# Mutations in a minibinder against a Mut7-C RNAse domain-containing protein

The target was a Mut7-C RNAse domain-containing protein from a Nitrospirota bacterium.

Target sequence: MNRFIADTMLGRLSTWLRIIGYDTLYFKDIDDASLLRLAREEGRVILTRDTLLLKRREIEDYVFIKDNEPINQLKQVIAALSLKTGDNLFSRCTRCNEILISIEKKYIEDLVPEYVFQTNNTFTQCRICRRVYWKGTHFKRMEDRLKRLLDNPPYSPFSKGGMG

Starting binder sequence: GEEEIVEAMDELAKYLPPEAVAAYLLKNFPITIDFVEDQFAELTNELVYAKIKKEEAIERGDFEEAEKWEKEIERVKKKFEILENIAFANAF

In silico complex, binder last:
């Protein structure tokens, strides 16, 4: 399964890759030498918009990201590497990049609003930052946007029209 | 926009009970379920963080810092109550 490291310009793309379940490193302040070293040591595909980074002799596996919009950047990476997008949706903490663990409702009663507690039965939590996740309207919006993007690619020979 | 709603909530919460703040927001802004759910998620993260920091301070014996985090917990819970009044009032 592909693992990624994104350059400092691609924080939103890294969040989307985590949302669809891919191990993606991102650091707000990482220098090029450190990024290249970490990518090589861990066997990660580099995601970058920086053409100077591409001129480095140490560079190996990468995807050059052309589009400015994070959701279109995600589509480019999915197409370039034929990524699966359905099986691991919402399986990772978007902040810590850790796999989320199911947590019983009784253990999070004091952590969420009563409305959320009463209207949801399934919760996950990050082991590192302890963030609690549930499938509210925010997750539904992300899921719908992803479905629309995959059904209507901007650069496909079979593009059907504009994006919503 | 949404920043205006958050700003109004924060300011009014200083002076009014949660039910009154909720009523004001519903009357003066186009509150959506998406806004309420986004706020619930953000505030839940703040609550979890504040509770962890309070526990850590207690374990160190830093009870002055623990009290500061307890006040942050109370602030977040007041906002929960405001938004819950909006959600339970069937504004959606």
């Amino acid at each position: 399964m592909n693992r990624f490291i994104a350059d400092t310009m691609l924080g939103r793309l890294s969040t989307w890759l985590r949302i669809i379940g891919y191990d993606t490193l991102y650091f707000k302040d990482i220098d090029d030498a450190s990024l290249l070293r970490l990518a090589r040591e861990e066997g990660r595909v580099i995601l970058t918009r920086d053409t100077l980074l591409l001129k480095r002799r140490e560079i190996e596996d990468y995807v050059f990201i052309k589009d400015n919009e994070p959701i279109n950047q995600l589509k480019q990476v999915i197409a370039a590497l034929s990524l699966k997008t359905g099986d691991n949706l919402f399986s990772r903490c978007t902040r810590c990049n850790e796999i989320l663990i199911s947590i019983e409702k009784k253990y999070i009663e004091d952590l969420v609003p009563e409305y959320v507690f009463q209207t949801n039965n399934t919760f996950t939590q990050c082991r590192i930052c302890r963030r609690v996740y549930w499938k509210g309207t925010h997750f539904k919006r992300m899921e719908d946007r992803l479905k629309r993007l995959l059904d209507n690619p901007p650069y496909s020979p079979f593009s059907k029209g504009g994006m919503g | 926009g949404e920043e205006e709603i958050v700003e109004a909530m924060d300011e009014l919460a200083k002076y009014l009970p949660p039910e009154a703040v909720a009523a004001y927001l519903l009357k003066n802004f186009p509150i959506t379920i998406d806004f309420v759910e986004d706020q619930f998620a953000e505030l839940t993260n703040e609550l979890v963080y504040a509770k962890i920091k309070k526990e850590e301070a207690i374990e160190r014996g830093d009870f002055e810092e623990a009290e500061k985090w307890e006040k942050e917990i109370e602030r977040v819970k007041k906002k929960f109550e405001i938004l819950e009044n909006i959600a339970f009032a069937n504004a959606f």

All structures and binding effects described here were predicted by computer, and none was measured.

## V48M

V48, on helix 3 of the starting binder, rested against target L111 and R130. With methionine there, the mutant was predicted to bind more weakly, so the starting design remained the baseline. The mutant could not be placed on the target with confidence. The longer, unbranched side chain may have fitted poorly in a space suited to valine.

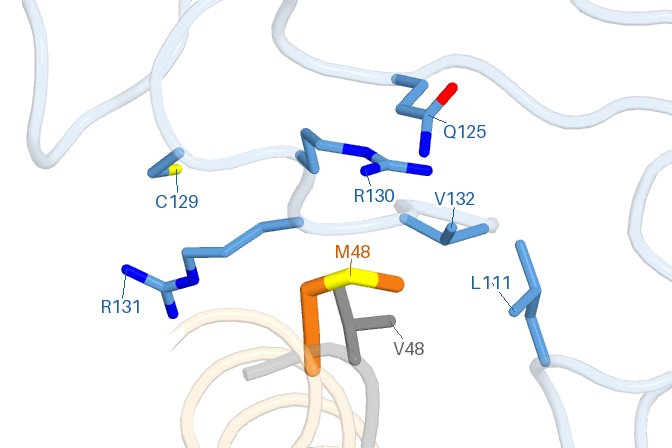
V48M, with the old side chain in gray, the new one in orange and target residues, including L111, R130 and R131, in blue. Throughout, dashed lines are the polar contacts of just the one model drawn; the text follows the consensus of the predictions, so the two can differ.

## E37D

E37D shortened a helix 3 glutamate that lay against target T137. Predicted binding was far weaker than for the baseline, and the mutation was dropped. No reliable pose emerged. Since aspartate keeps the negative charge, the likelier causes were its shorter reach and its lower tendency to form a helix.

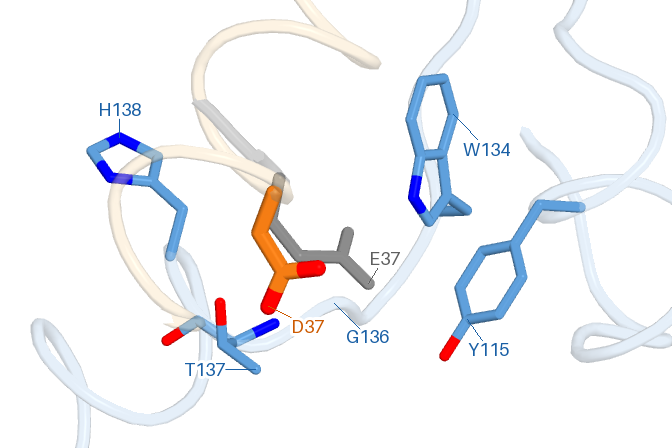
E37D overlaid on the baseline pose, near target W134, G136 and T137.

## A41Y

Binder A41, a small residue on helix 3, touched target W134. The tyrosine mutant was predicted to bind more tightly and became the baseline. Y41 kept the contact with W134 and also reached target Y133. Its ring probably covered aromatic surface that the methyl group of alanine had left exposed.

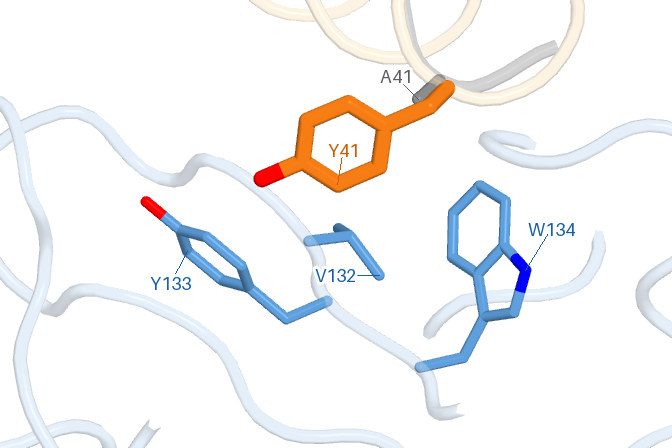
A41Y beside target V132, Y133 and W134.

## F80M

On helix 4, F80M replaced a ring that leaned on target V112 and P113. Tighter binding was predicted, and the mutation joined A41Y in the baseline. M80 touched only P113, while binder Y41 gained a hydrogen bond to the backbone of target G136. A flexible hydrophobic side chain may have let the binder settle more favorably, although the contacts at position 80 alone did not explain the gain.

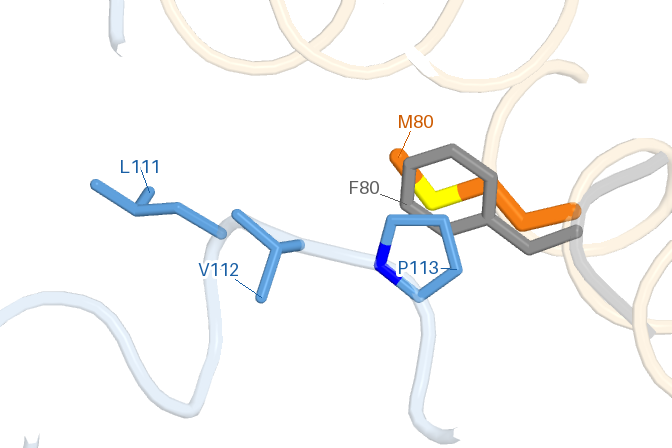
F80M with target L111, V112 and P113.

## E84D

E84 on helix 4 sat against target P113 and E114 and hydrogen bonded to the E114 backbone. Shortening it to aspartate gave a mutant predicted to bind more tightly, and E84D was carried forward. D84 retained those contacts and added a hydrogen bond to the backbone of target Y115. Backbone NH groups at the start of a helix are good partners for a carboxylate, and the shorter side chain apparently met them better.

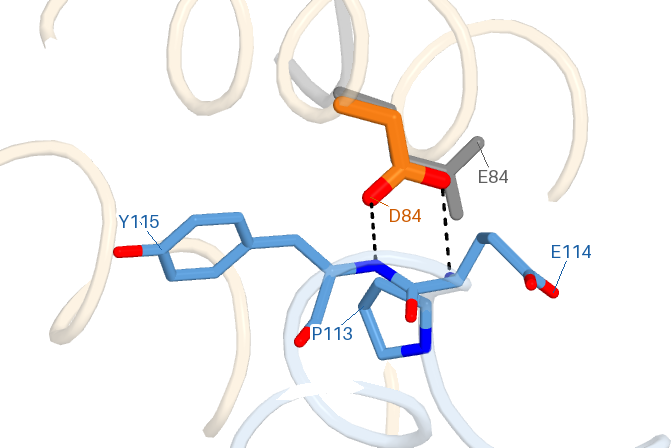
E84D next to target P113, E114 and Y115.

## Y41E+Y49E

This mutant turned two helix 3 tyrosines into glutamates. In the baseline, Y41 hydrogen bonded to the backbone of target W134 and G136 and lay against W134, H138 and F139, whereas Y49 had no consistent partner. The pair was predicted to bind about as tightly as the baseline and was not adopted.

E41 retained only a contact with W134, and E49 grazed target R95. Binder F40 lost touch with W134, while the backbone of binder F92 gained a hydrogen bond to target Y115. That bond, or attraction between E49 and R95, may have offset the loss of the ring at position 41.

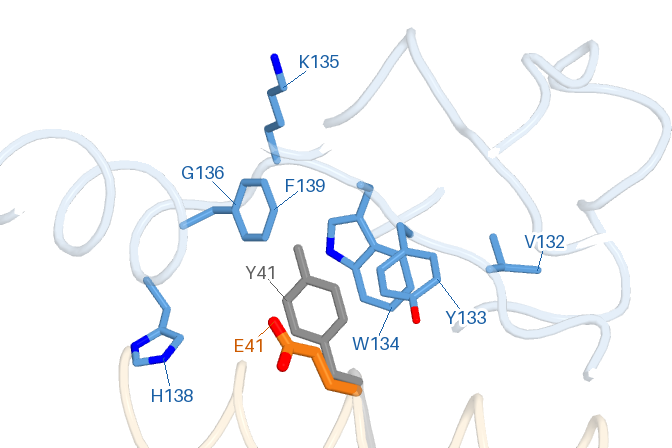
The Y41E mutation of Y41E+Y49E, among target W134, G136, H138 and F139.

## Y41E

Here Y41E was made alone, removing the same contacts with target W134, G136, H138 and F139. The mutant was predicted to bind more weakly, so tyrosine stayed. E41 again touched only W134, and binder E37 lost its contact with target G136. Glutamate seemed a poor substitute for a ring on this aromatic patch. Comparison with the double mutant suggested that Y49E had compensated there.

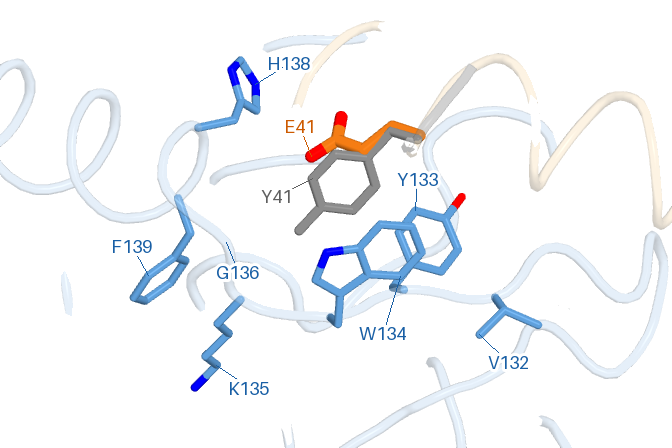
Y41E alone, with target Y133, W134, G136, H138 and F139.

## E37Q+T44F

On helix 3, E37Q neutralized a residue touching target G136 and T137, and T44F enlarged one touching target W134. Together they were predicted to bind far more weakly, and neither was kept. The complex was too uncertain to read contacts from. Lost charge at position 37 or crowding at position 44 could each have been responsible.

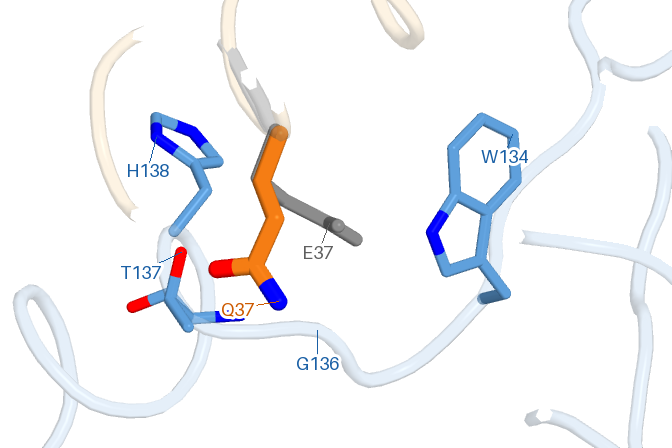
The E37Q mutation of E37Q+T44F, overlaid on the baseline pose near target G136, T137 and H138.

## T44D

T44D put aspartate in place of the binder threonine that lay against target W134. The prediction was for much weaker binding, leaving the baseline unchanged. There was no dependable pose to inspect. A plausible cause was the cost of stripping water from a carboxylate to set it beside a largely nonpolar ring.

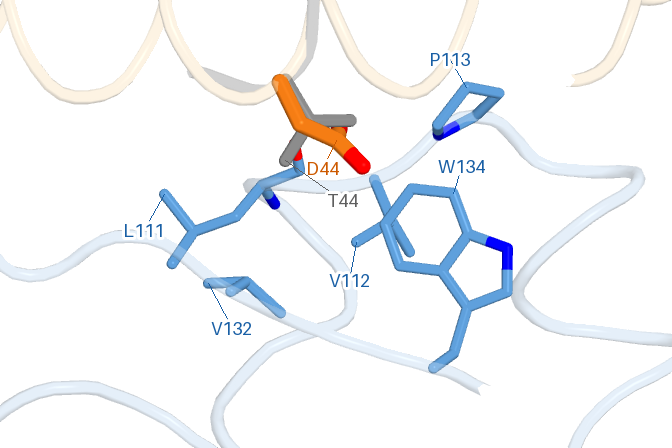
T44D overlaid on the baseline pose, with target V112, P113, V132 and W134.

## D38Q+N45Y

Before these two helix 3 mutations, D38 formed a salt bridge with target R141, and N45 rested on target R131. The mutant was predicted to bind more weakly and was set aside.

Q38 made no lasting contact with the target. Y45 hydrogen bonded to target R95 and lay against R95, C129 and R131, while binder T44 picked up target V112 and V132. Losing the salt bridge may have outweighed these additions, though neither mutation was tested alone.

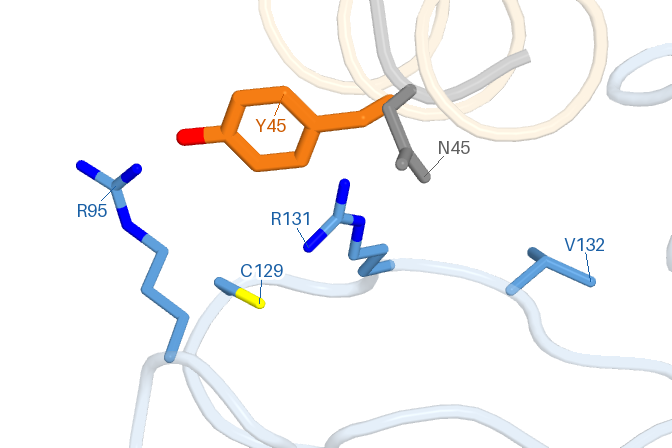
The N45Y mutation of D38Q+N45Y, with target R95, C129, R131 and V132.

## F40H

The ring of F40 on helix 3 nestled among target P113, Y115, V116 and W134. Exchanging it for histidine made predicted binding far weaker, and F40 was retained. H40 kept all of those neighbors except W134. Elsewhere, binder T44 gained a contact with target V112, and binder K51 a hydrogen bond to the backbone of target D110.

These modest shifts did not account for so large an effect. More likely, the hydrophobic patch was a poor environment for a smaller, polar ring whose nitrogens need hydrogen-bond partners.

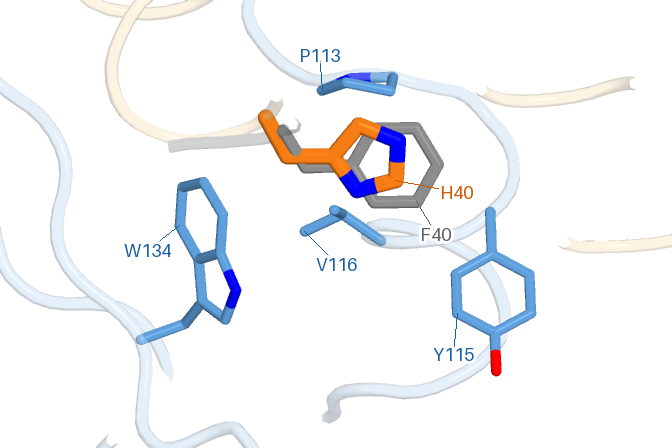
F40H among target P113, Y115, V116 and W134.

## I33Y+E37R

I33Y enlarged a helix 3 residue that touched target Y115, and E37R reversed the charge of the one beside target G136 and T137. This combination was predicted to bind far more weakly and was discarded. Its position on the target was unresolved. Arginine may have been too long or been repelled by nearby target R141, but the added tyrosine could also have contributed.

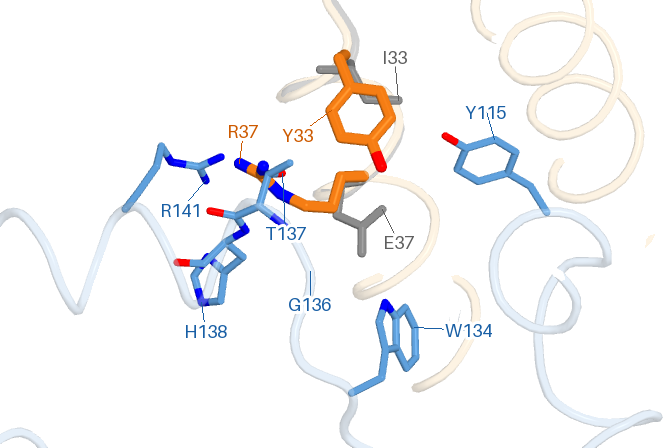
I33Y+E37R overlaid on the baseline pose, with target Y115, G136, T137 and R141.

## D34E+T44R

Binder D34 hydrogen bonded to target T137 and formed a salt bridge with target R141, while binder T44 touched target W134. With glutamate and arginine in their respective places, the mutant was predicted to bind much more weakly, and the baseline stood. No trustworthy pose was obtained. Lengthening residue 34 could have disturbed its polar contacts, and a long, charged residue 44 could have fitted badly against W134. The two effects could not be separated.

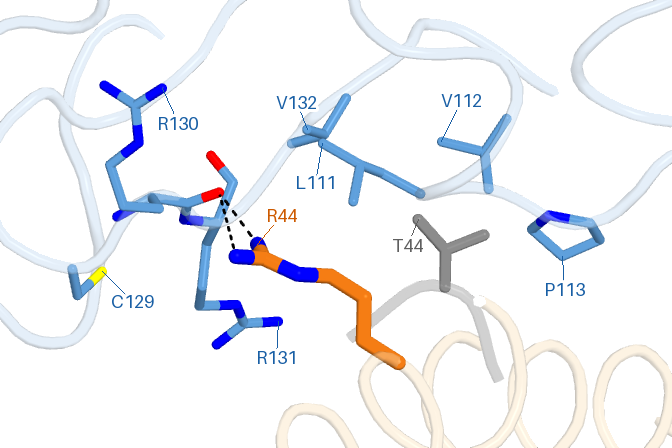
The T44R mutation of D34E+T44R, near target L111, V112, R130 and V132.

## L47S

L47S replaced a helix 3 leucine that lay against target L111. Predicted binding was essentially unchanged, and the baseline kept leucine. S47 only brushed target D110 and L111. New contacts appeared between binder I33 and target T137 and between binder M80 and target V112, and the binder's F92 backbone hydrogen bonded to target Y115. Either the leucine contributed little or these small adjustments made up for it.

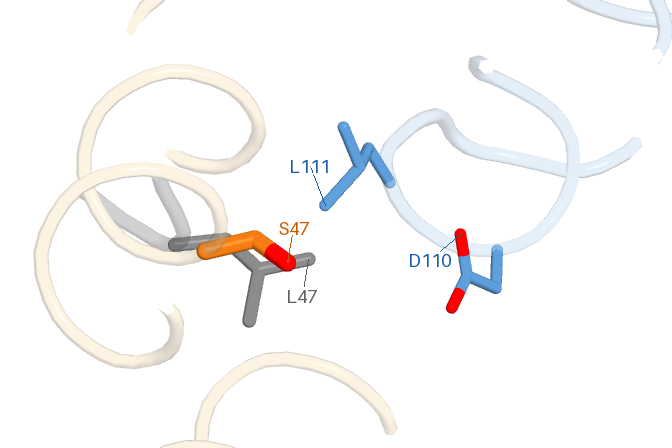
L47S beside target D110 and L111.

## E37W

E37W placed a large aromatic ring where the binder's glutamate met target G136 and T137. The mutant was predicted to bind far more weakly and went no further. It could not be positioned reliably. Tryptophan was probably too bulky so close to the target backbone. Taken with E37D, this suggested a site with a narrow preference for the size and shape of glutamate.

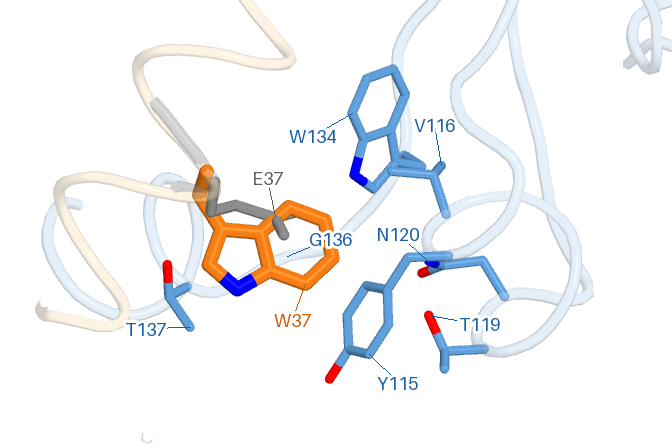
E37W overlaid on the baseline pose, with target Y115, W134, G136 and T137.

## A87Y

Binder A87, a small residue on helix 4, touched target Y115. Far weaker binding was predicted for the tyrosine mutant, so alanine remained. No convincing arrangement of the complex was found. The helix may have approached Y115 too closely to leave room for a ring, unlike at position 41, where the same substitution had found additional surface to cover.

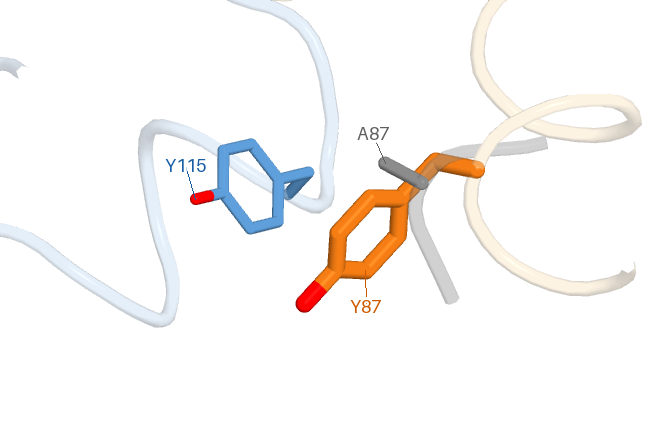
A87Y next to target Y115.

## N45K

N45K introduced lysine at the helix 3 position resting on target R131. This mutant was predicted to bind much more weakly than the baseline and was rejected. Its pose was uncertain, but repulsion was a reasonable explanation, since the new positive charge would have faced R131, with target R95 and R130 in the vicinity.

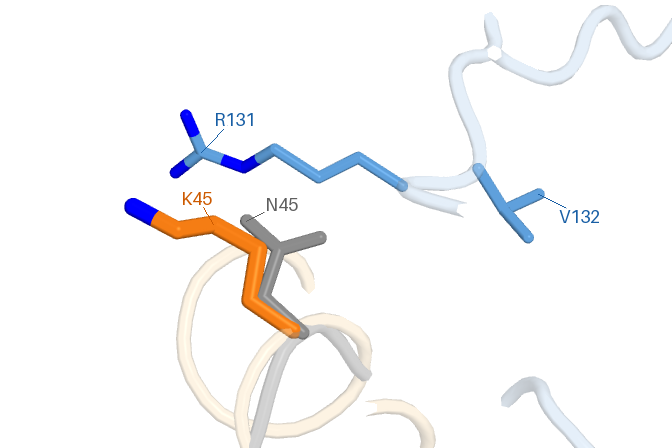
N45K overlaid on the baseline pose, beside target R131 and V132.

## N45Q+F88K

N45Q lengthened the helix 3 amide that touched target R131, and F88K replaced a helix 4 ring lying against target E114, Y115 and Q118. The pair was predicted to bind more tightly, and both mutations entered the baseline.

Q45 stayed against R131 and added a hydrogen bond to the backbone of target V132, whereas K88 only skimmed E114. Binder Y41 gained a contact with target Y133 but lost its hydrogen bond to the W134 backbone. Binder E37 and F40 lost touch with target G136 and W134, respectively.

Glutamine may have supplied the reach to bond with the target strand without bringing a positive charge near R131. K88 may also have been attracted to the acidic E114. Neither mutation was made alone, so the gain could be assigned only to the pair.

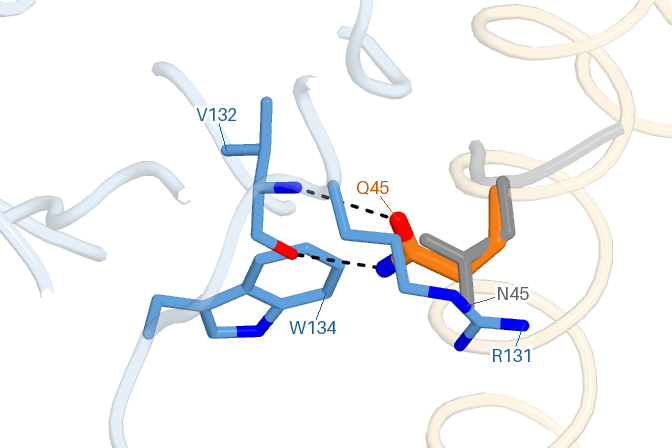
The N45Q mutation of N45Q+F88K, with target R131, V132 and W134.

## A41Y+N45Q+F80M+E84D+F88K

The best design carried these five mutations. It was predicted to bind far more tightly than the starting binder, and its interface was modelled with confidence.

Final binder sequence: GEEEIVEAMDELAKYLPPEAVAAYLLKNFPITIDFVEDQFYELTQELVYAKIKKEEAIERGDFEEAEKWEKEIERVKKKMEILDNIAKANAF

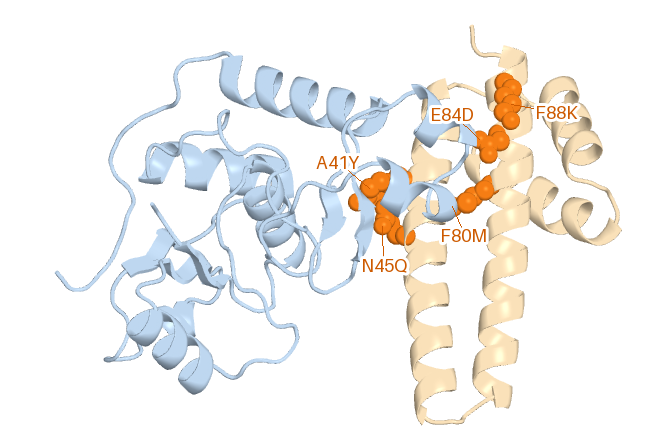
The whole final complex, with the target in pale blue, the binder in pale orange and the side chains that differ from the start as orange spheres.

## What the predictions favored

The predictions favored a hydrophobic center on binder helix 3, with phenylalanine at position 40 against target P113, Y115 and V116, and tyrosine at 41 against target Y133, W134 and H138. A small, neutral threonine at 44 suited the space beside W134. Leucine at 47 appeared dispensable.

Around that center, the favored polar residues had particular lengths. Binder D34 and D38 paired with target R141, glutamate at 37 met target T137, and a neutral glutamine at 45 reached the backbone of target V132. The evidence for these choices at 34, 38 and 45 came from double mutants. On helix 4, the predictions preferred methionine at 80 against target P113, aspartate at 84 against the backbone of target E114 and Y115, and alanine at 87. An aromatic residue at 88 was not required, at least alongside N45Q.

The changes to avoid, according to the predictions, were a polar ring at binder position 40, an acid at 41 or 44, a positive charge at 45, a shorter or much bulkier residue at 37, methionine at 48 and a large ring at 87.